The surface this nanobody covers is formed by two helices and the neighbouring loops of an RRM domain-containing protein from Basidiomycota. Leucine, valine and aromatic side chains make much of it hydrophobic, with polar and charged groups among them. Every structure and every effect on binding described here is predicted by computation, not measured.

The target sequence is MPDKYQPPNKILFIQNLPENAGKDALEVLFKQYPNLVEVRTIPGRSNTTFVEYVDATSSGVAKDALHNYKFDGKHKIKVTFAKQ

The starting nanobody is QVQLVESGGGSVQAGGSLRLSCAASGQGRPIFNYGWFRQAPGKEREGVAALNLVTRSTYYADSVKGRFTVSLDNAKNTVYLQMNSLKPEDTALYYCAAGRNFNVELLSPEDVDYWGQGTQVTVSA

The predicted pose of the binder on its target:
């Protein structure tokens, strides 16, 4: 089924991360796309994180590049705009 | 485009150590894996070590396991290969590699999106 539509947002919601994904590794991954502001991990929820860019155009570039790539040959990273 | 620039190669006596560096820059396809490959004269290019950014898993060829260590400096966007207890058989041109999908067990060159130009390592008896 298609994911629920969310309008463009400077903040991304990242899902399907392995439990041991750390903030530092995620910063390296998302720094590959311009204008990264912050990676915000959620205490107690290691499989999700929020990632903020300067604006929705910048976050959209990262989303389009990263969404649905297999990071371990098996599981796909899910990258969506965060809910307002 | 992503650019990979190796440094740290050179000549060393057997039993010595070298640390190779690979600085990554530019923009391109997403990178989930970094790796090191080598090619000795008259031999095919072979995988040496790899690191997955998301799972934090590392992988090593049997011939280097316990002697070589791959690591990443997040702040410098630089991948290292620490090579200890070097042998003459380690003599090769060493290449940095990056890509979206490395086959975890094979370190396959077919899955590499970006290659460096290589840095020479020579180990004398």
């Amino acid at each position: 089924m298609p994911d629920k539509y969310q309008p463009p947002n400077k903040i991304l919601f990242i899902q399907n991360l392995p439990e041991n994904a750390g903030k530092d590794a995620l910063e390296v991954l998302f720094k590959q796309y311009p204008n990264l502001v912050e990676v915000r991990t959620i205490p107690g929820r290691s499989n999700t994180t929020f990632v903020e860019y300067v604006d929705a155009t910048s976050s959209g570039v990262a989303k389009d590049a990263l969404h649905n790539y297999k990071f371990d040959g098996k599981h796909k990273i899910k990258v969506t705009f965060a809910k307002q | 485009q992503v650019q990979l620039v190796e440094s740290g190669g050179g000549s060393v006596q057997a039993g010595g150590s070298l640390r190779l560096s690979c600085a990554a820059s530019g923009q391109g396809r997403p990178i989930f894996n970094y790796g090191w490959f080598r090619q000795a004269p008259g031999k095919e290019r072979e995988g040496v070590a790899a690191l997955n950014l998301v799972t934090r898993s590392t992988y090593y060829a049997d011939s280097v396991k316990g002697r070589f260590t791959v690591s990443l400096d997040n702040a410098k966007n630089t991948v290292y290969l620490q090579m200890n207890s070097l042998k003459p058989e380690d003599t090769a041109l060493y290449y940095c590699a990056a890509g979206r999908n490395f086959n975890v067990e094979l370190l396959s060159p077919e899955d590499v999106d970006y290659w460096g130009q290589g840095t020479q390592v020579t180990v004398s008896a």

Numbering runs sequentially along each chain and follows no antibody scheme. At the start, the binder's CDR1 lays Pro30 and Phe32 against a target patch made of Leu29, Leu66, Tyr69 and Phe71. CDR2 reaches the target's Pro18, Val28 and Phe71, the framework also leans on Val28, and CDR3 meets Tyr69. All mutations are in the binder, and each variant is compared with the template, meaning the best design so far.

The first variant combines Val54Phe in CDR2 with Arg100Asn in CDR3, and it is far superior by the score. The valine rested on the target's Pro18 and Phe71, whereas the phenylalanine keeps Pro18 and reaches Ala21, Ala25, Leu26 and Leu29. Asn100 trades the arginine's side-chain contacts with target Tyr69 for a backbone hydrogen bond. The binder's Phe102 also meets Pro18, while its Asn52 and Thr55 lose their hydrogen bonds. Burying a larger hydrophobic group is a plausible benefit, but the credit cannot be divided between the mutations. Both enter the template.

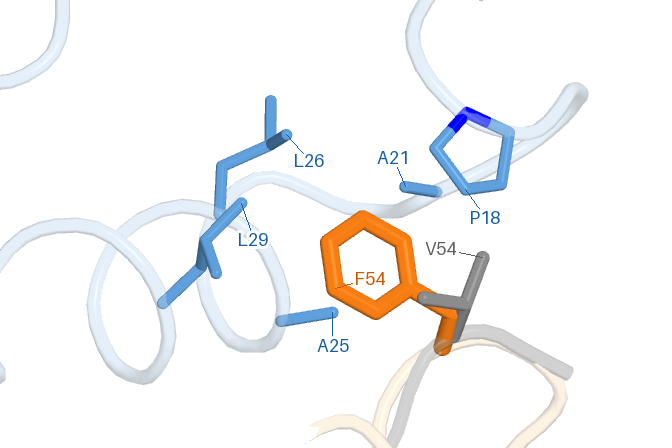
Val54Phe is shown near target Pro18, Ala21, Ala25, Leu26 and Leu29, with the old binder laid onto the new pose, the old side chain gray, the new one orange and target residues blue. Each close-up shows one of several predicted models, with close polar atoms joined by dashes; the text goes by what most predictions agree on, which may be fewer bonds.

Asn103Ser, in CDR3, is far inferior by the score. The asparagine lies against the target's Asp72, and with serine the binder can no longer be placed reliably. So small a contact does not readily explain so large an effect.

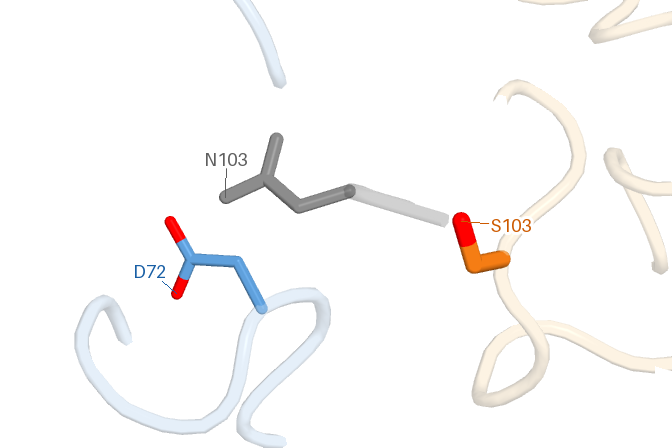
Asn103Ser is shown beside target Asp72, with the variant laid onto the earlier design's pose.

With Phe32Met in CDR1, the variant falls far below the template. The ring spans the target's Leu29, Tyr69 and Phe71, but methionine retains only Tyr69. A flexible chain, though hydrophobic, probably cannot fill this patch as a broad, flat ring does.

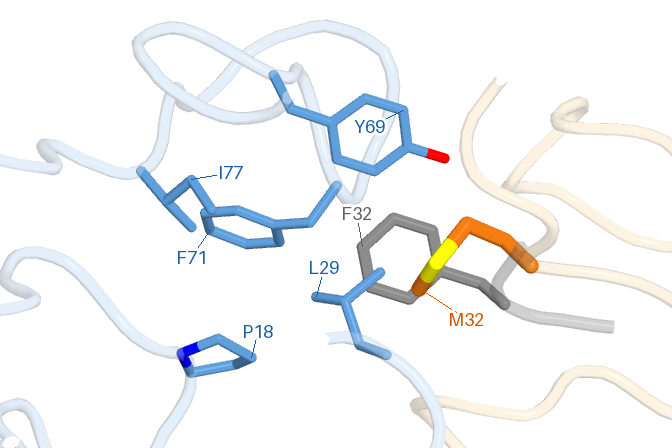
Phe32Met is shown among target Pro18, Leu29, Tyr69, Phe71 and Ile77.

Gln27Tyr, also in CDR1, is superior by the score. Glutamine already touches the target's Tyr33 and Pro34, and tyrosine keeps both while extending to Val61. The ring likely offers these residues more nonpolar surface than the amide did. Tyr27 is carried forward.

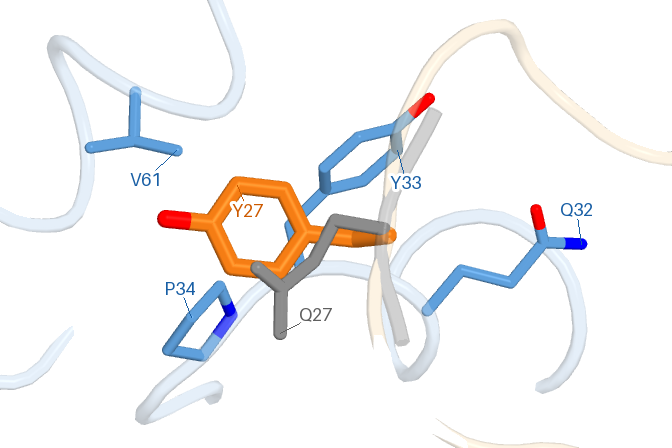
Gln27Tyr is shown with target Gln32, Tyr33, Pro34 and Val61.

Changing position 100 again, with Asn100Thr, gives a variant superior to the template. Threonine preserves the backbone hydrogen bond to the target's Tyr69 and bonds to that residue through its side chain too. Its short hydroxyl-bearing side chain seems well placed for this, and the gain comes despite the binder's Phe54 leaving target Ala25. The template now carries Tyr27, Phe54 and Thr100.

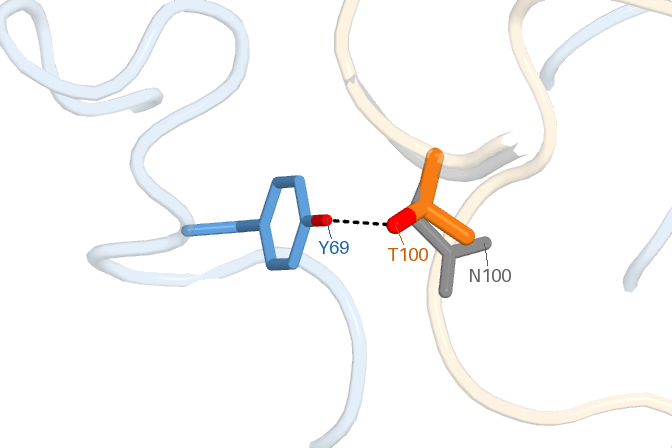
Asn100Thr is shown next to target Tyr69.

Leu53Gly, in CDR2, scores as far inferior. Leucine covers the target's Val28, whereas glycine only grazes Ala25, and the backbone hydrogen bonds from the binder's Asn74 and Ala75 to target Lys31 disappear. Removing the side chain probably costs both hydrophobic contact and support for the adjacent framework loop.

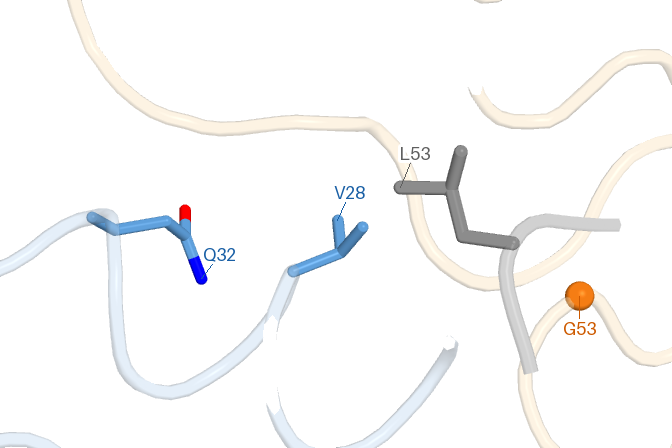
Leu53Gly is shown near target Val28 and Gln32.

For Phe54Ala, the result is far inferior by the score. Where the ring met the target's Pro18, Ala21, Leu26 and Leu29, the methyl group finds only Ala25. The binder's Leu72 and Asn74 also come away from target Val28, and its Tyr27 from Val61. Bulk at position 54 thus appears to help seat the whole interface.

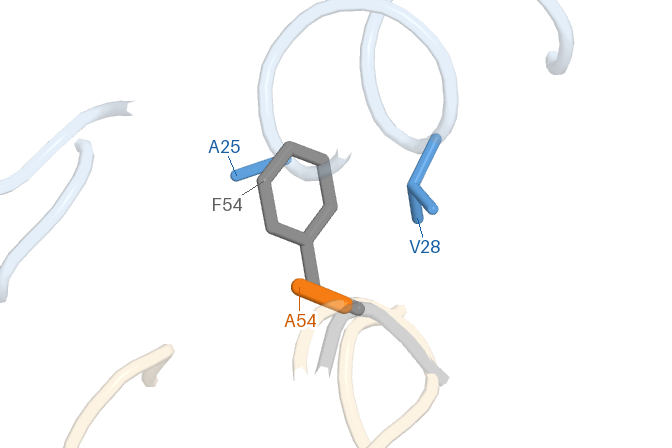
Phe54Ala is shown with target Ala25 and Val28, with the old binder laid onto the new pose.

The Phe32Ala variant ranks far beneath the template. Alanine gives up the target's Leu29 and Phe71 and scarcely reaches Tyr69. The binder's Pro30 picks up Leu29 and its Phe54 picks up Phe71, but Phe54 loses Pro18 and Ala21. Its neighbours apparently cannot make up for the missing ring.

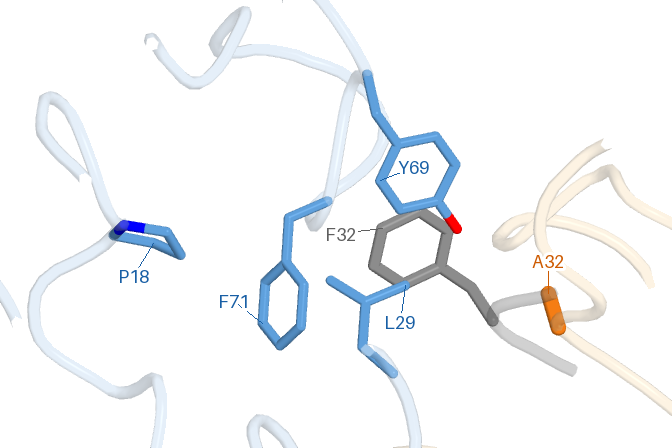
Phe32Ala is shown among target Pro18, Leu29, Tyr69 and Phe71.

Phe102Trp, in CDR3, is inferior by the score. Phenylalanine sits against the target's Pro18 and Phe71 and forms a main-chain hydrogen bond with the latter, while tryptophan holds no consistent contact. The binder's Thr100 loses target Tyr69 and its Asn103 loses Asp72, suggesting that the indole is too large and lifts this stretch of CDR3 away.

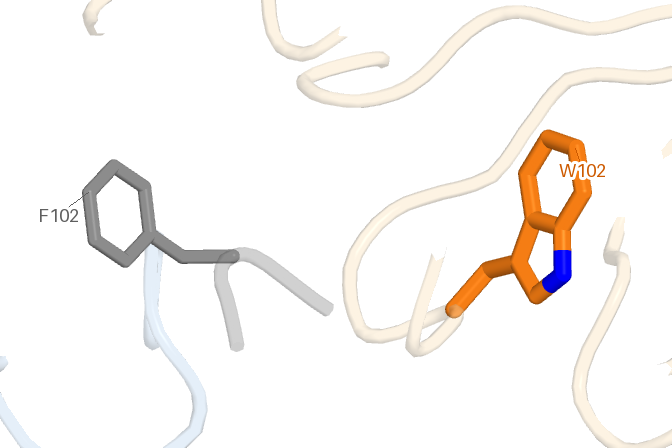
Phe102Trp is shown with the old binder laid onto the new pose and no target residue close enough to draw.

Thr100Pro yields a far inferior variant. The hydrogen bonds to the target's Tyr69 vanish, proline merely brushes target Lys70 and Gly73, and the binder shifts. Proline has neither a hydroxyl nor a backbone NH, and it restricts the loop's shape, any of which could contribute.

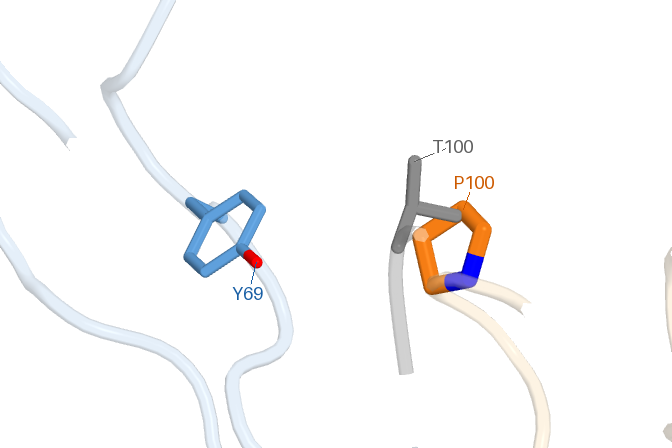
Thr100Pro is shown beside target Tyr69.

Together, Ile31Val and Phe32Ala in CDR1 are far inferior by the score. Valine keeps the isoleucine's backbone hydrogen bond to the target's Gln32, but alanine again leaves Leu29 and Phe71 and hardly meets Tyr69. Phe32Ala alone is already very costly, so the valine need not be responsible.

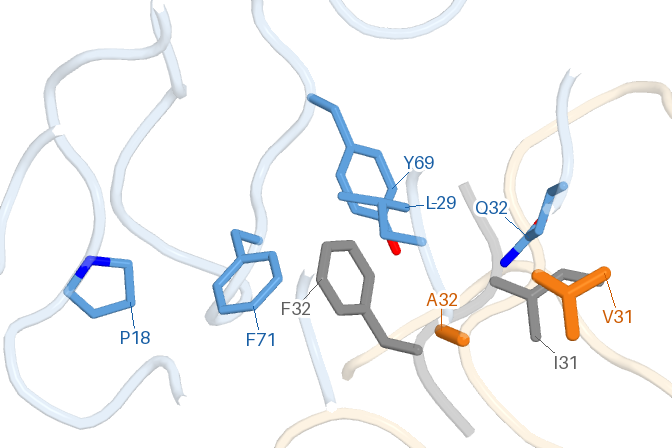
Ile31Val and Phe32Ala are shown with target Pro18, Leu29, Gln32, Tyr69 and Phe71.

Leu53Trp comes out far inferior to the template. Tryptophan keeps the leucine's contact with the target's Val28 and adds Ala25 and Leu29, yet the binder's Phe54 loses Leu29 and its Leu72 loses Val28. The indole seems to crowd out its neighbours. Taken with the glycine result, this points to a medium-sized side chain here.

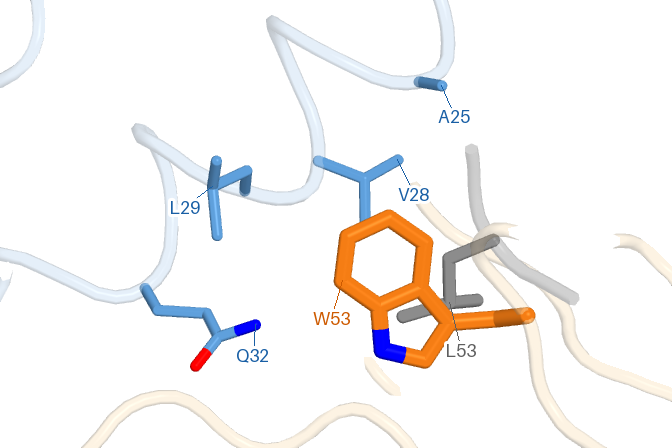
Leu53Trp is shown against target Ala25, Val28, Leu29 and Gln32.

Arg29Lys, in CDR1, leaves the score essentially unchanged. Both side chains lie along the target's Tyr69, so a long, positively charged chain seems to suffice without the guanidinium group. The template keeps arginine.

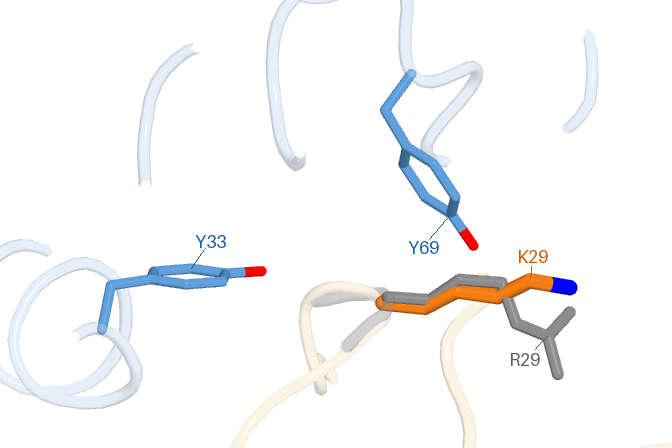
Arg29Lys is shown with target Tyr33 and Tyr69.

The Phe54Trp variant is about level with the template. Tryptophan retains the target's Pro18, Leu26 and Leu29, exchanges Ala21 for Leu17 and Ala25, and hydrogen-bonds to the backbone of Glu19. Meanwhile the binder's Asn103 loses target Asp72. There appears to be room for the larger ring but no net benefit, and Phe54 stays.

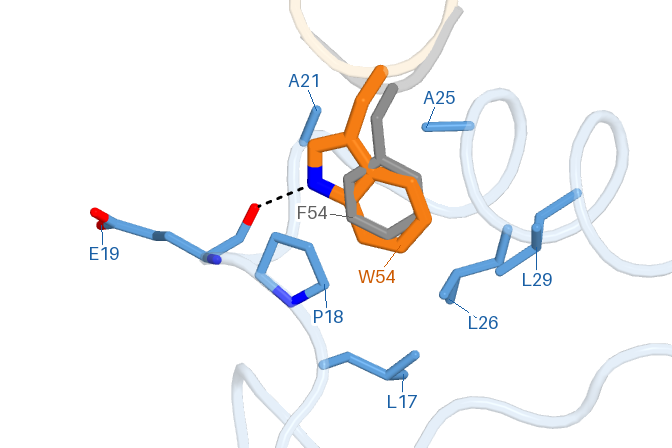
Phe54Trp is shown among target Leu17, Pro18, Glu19, Ala21, Ala25, Leu26 and Leu29.

Pairing Ile31Val with Phe54Ala is far inferior by the score. The backbone bond from position 31 to the target's Gln32 survives, but Ala54 again reaches only Ala25. The binder moves, its Phe32 meeting target Ala25 and Val28 as the framework lets go of Val28. Losing the ring is probably explanation enough, given the single alanine variant.

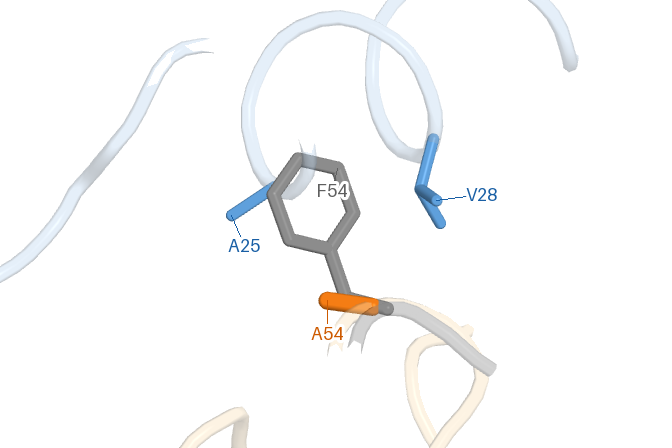
Phe54Ala is shown near target Ala25 and Val28, with the old binder laid onto the new pose.

Tyr27Gly proves inferior to the template. The tyrosine's contacts with the target's Tyr33, Pro34 and Val61 give way to a faint touch on Gln32 and Tyr33. The penalty is smaller than for removing the rings at binder positions 32 or 54, as would fit a useful contact at the rim.

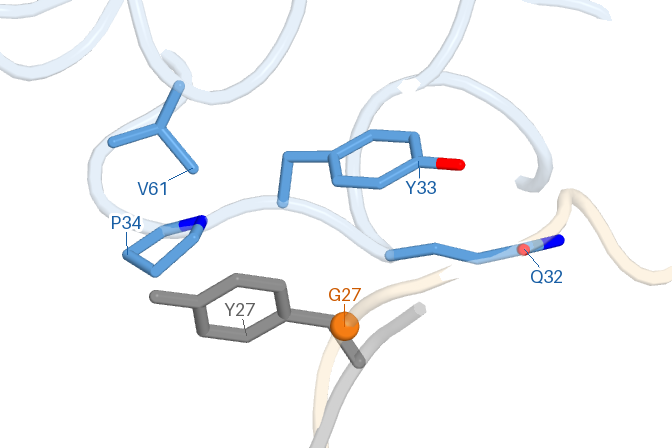
Tyr27Gly is shown with target Gln32, Tyr33, Pro34 and Val61.

Combining Phe32Ala and Phe54Ala makes the design far inferior by the score. Ala32 has no lasting contact, Ala54 touches only the target's Ala25, and the binder settles in a different position. Both rings bore on target Leu29, and their removal presumably takes away the hydrophobic centre of the interface.

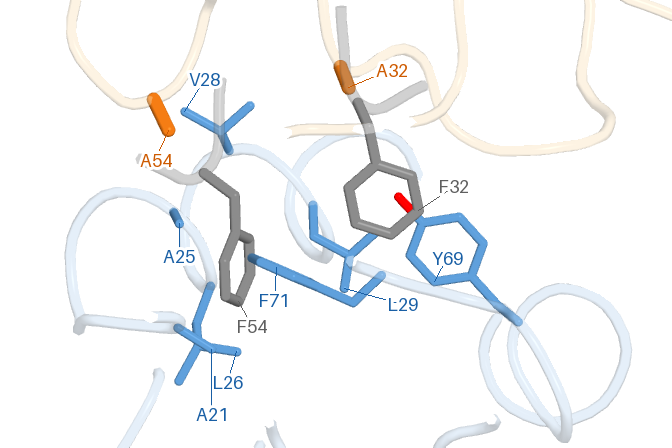
Phe32Ala and Phe54Ala are shown with target Ala21, Ala25, Leu26, Val28, Leu29, Tyr69 and Phe71.

Phe102Leu is on a par with the template. Leucine preserves the contacts with the target's Pro18 and Phe71 and the main-chain hydrogen bond. A salt bridge also appears between the binder's Arg56 and target Asp24, without an overall gain. Position 102 seems to need a hydrophobic group that fits, aromatic or otherwise, and Phe102 is retained.

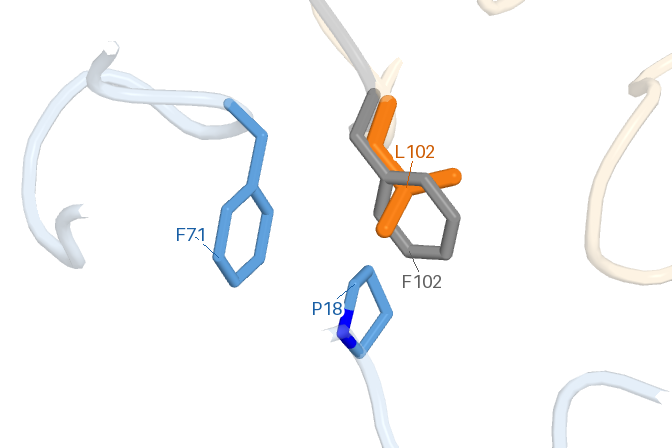
Phe102Leu is shown against target Pro18 and Phe71.

With Ile31Val and Thr100Pro, the variant is far inferior by the score. Val31 still bonds through its backbone to the target's Gln32. Proline rests on target Tyr69 without the threonine's hydrogen bonds, and the binder's Phe102 loses Pro18 and its main-chain bond to Phe71. The proline, very costly by itself, likely accounts for this, and the valine's own effect remains unknown.

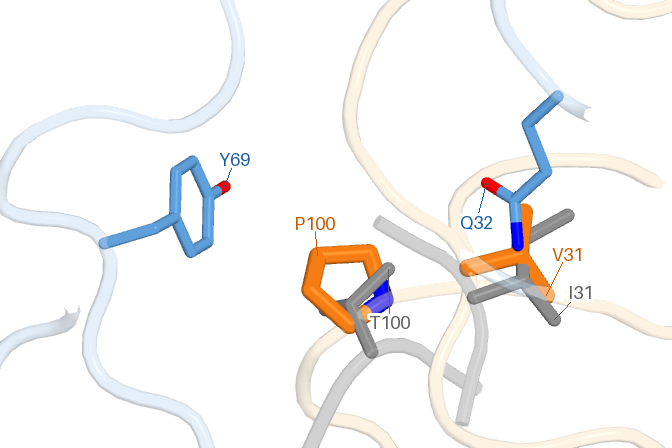
Ile31Val and Thr100Pro are shown with target Gln32 and Tyr69.

The best design overall carries Gln27Tyr, Val54Phe and Arg100Thr. It is far superior to the start by the score, and its interface is predicted with confidence.

Its sequence is QVQLVESGGGSVQAGGSLRLSCAASGYGRPIFNYGWFRQAPGKEREGVAALNLFTRSTYYADSVKGRFTVSLDNAKNTVYLQMNSLKPEDTALYYCAAGTNFNVELLSPEDVDYWGQGTQVTVSA

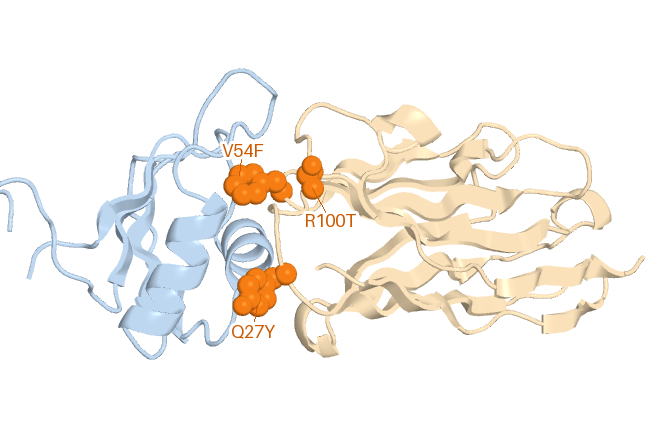
The final complex is shown with the target pale blue, the binder pale orange and the side chains that differ from the start as orange spheres.

For this target, the predictions favor a hydrophobic core built on two binder rings: phenylalanine at 32, over the target's Leu29, Tyr69 and Phe71, and phenylalanine or tryptophan at 54, among its Pro18, Leu26 and Leu29. Beside them, they favor leucine at 53 to cover target Val28, and phenylalanine or leucine at 102 against target Pro18 and Phe71. Around that core, the preferred binder residues are tyrosine at 27 reaching target Val61, threonine at 100 hydrogen-bonding to target Tyr69, and asparagine at 103, with either arginine or lysine at 29. The changes to avoid, because they are expected to weaken binding, are shrinking the rings at 27, 32 or 54, methionine at 32, glycine at 53, tryptophan at 53 or 102, proline at 100 and serine at 103.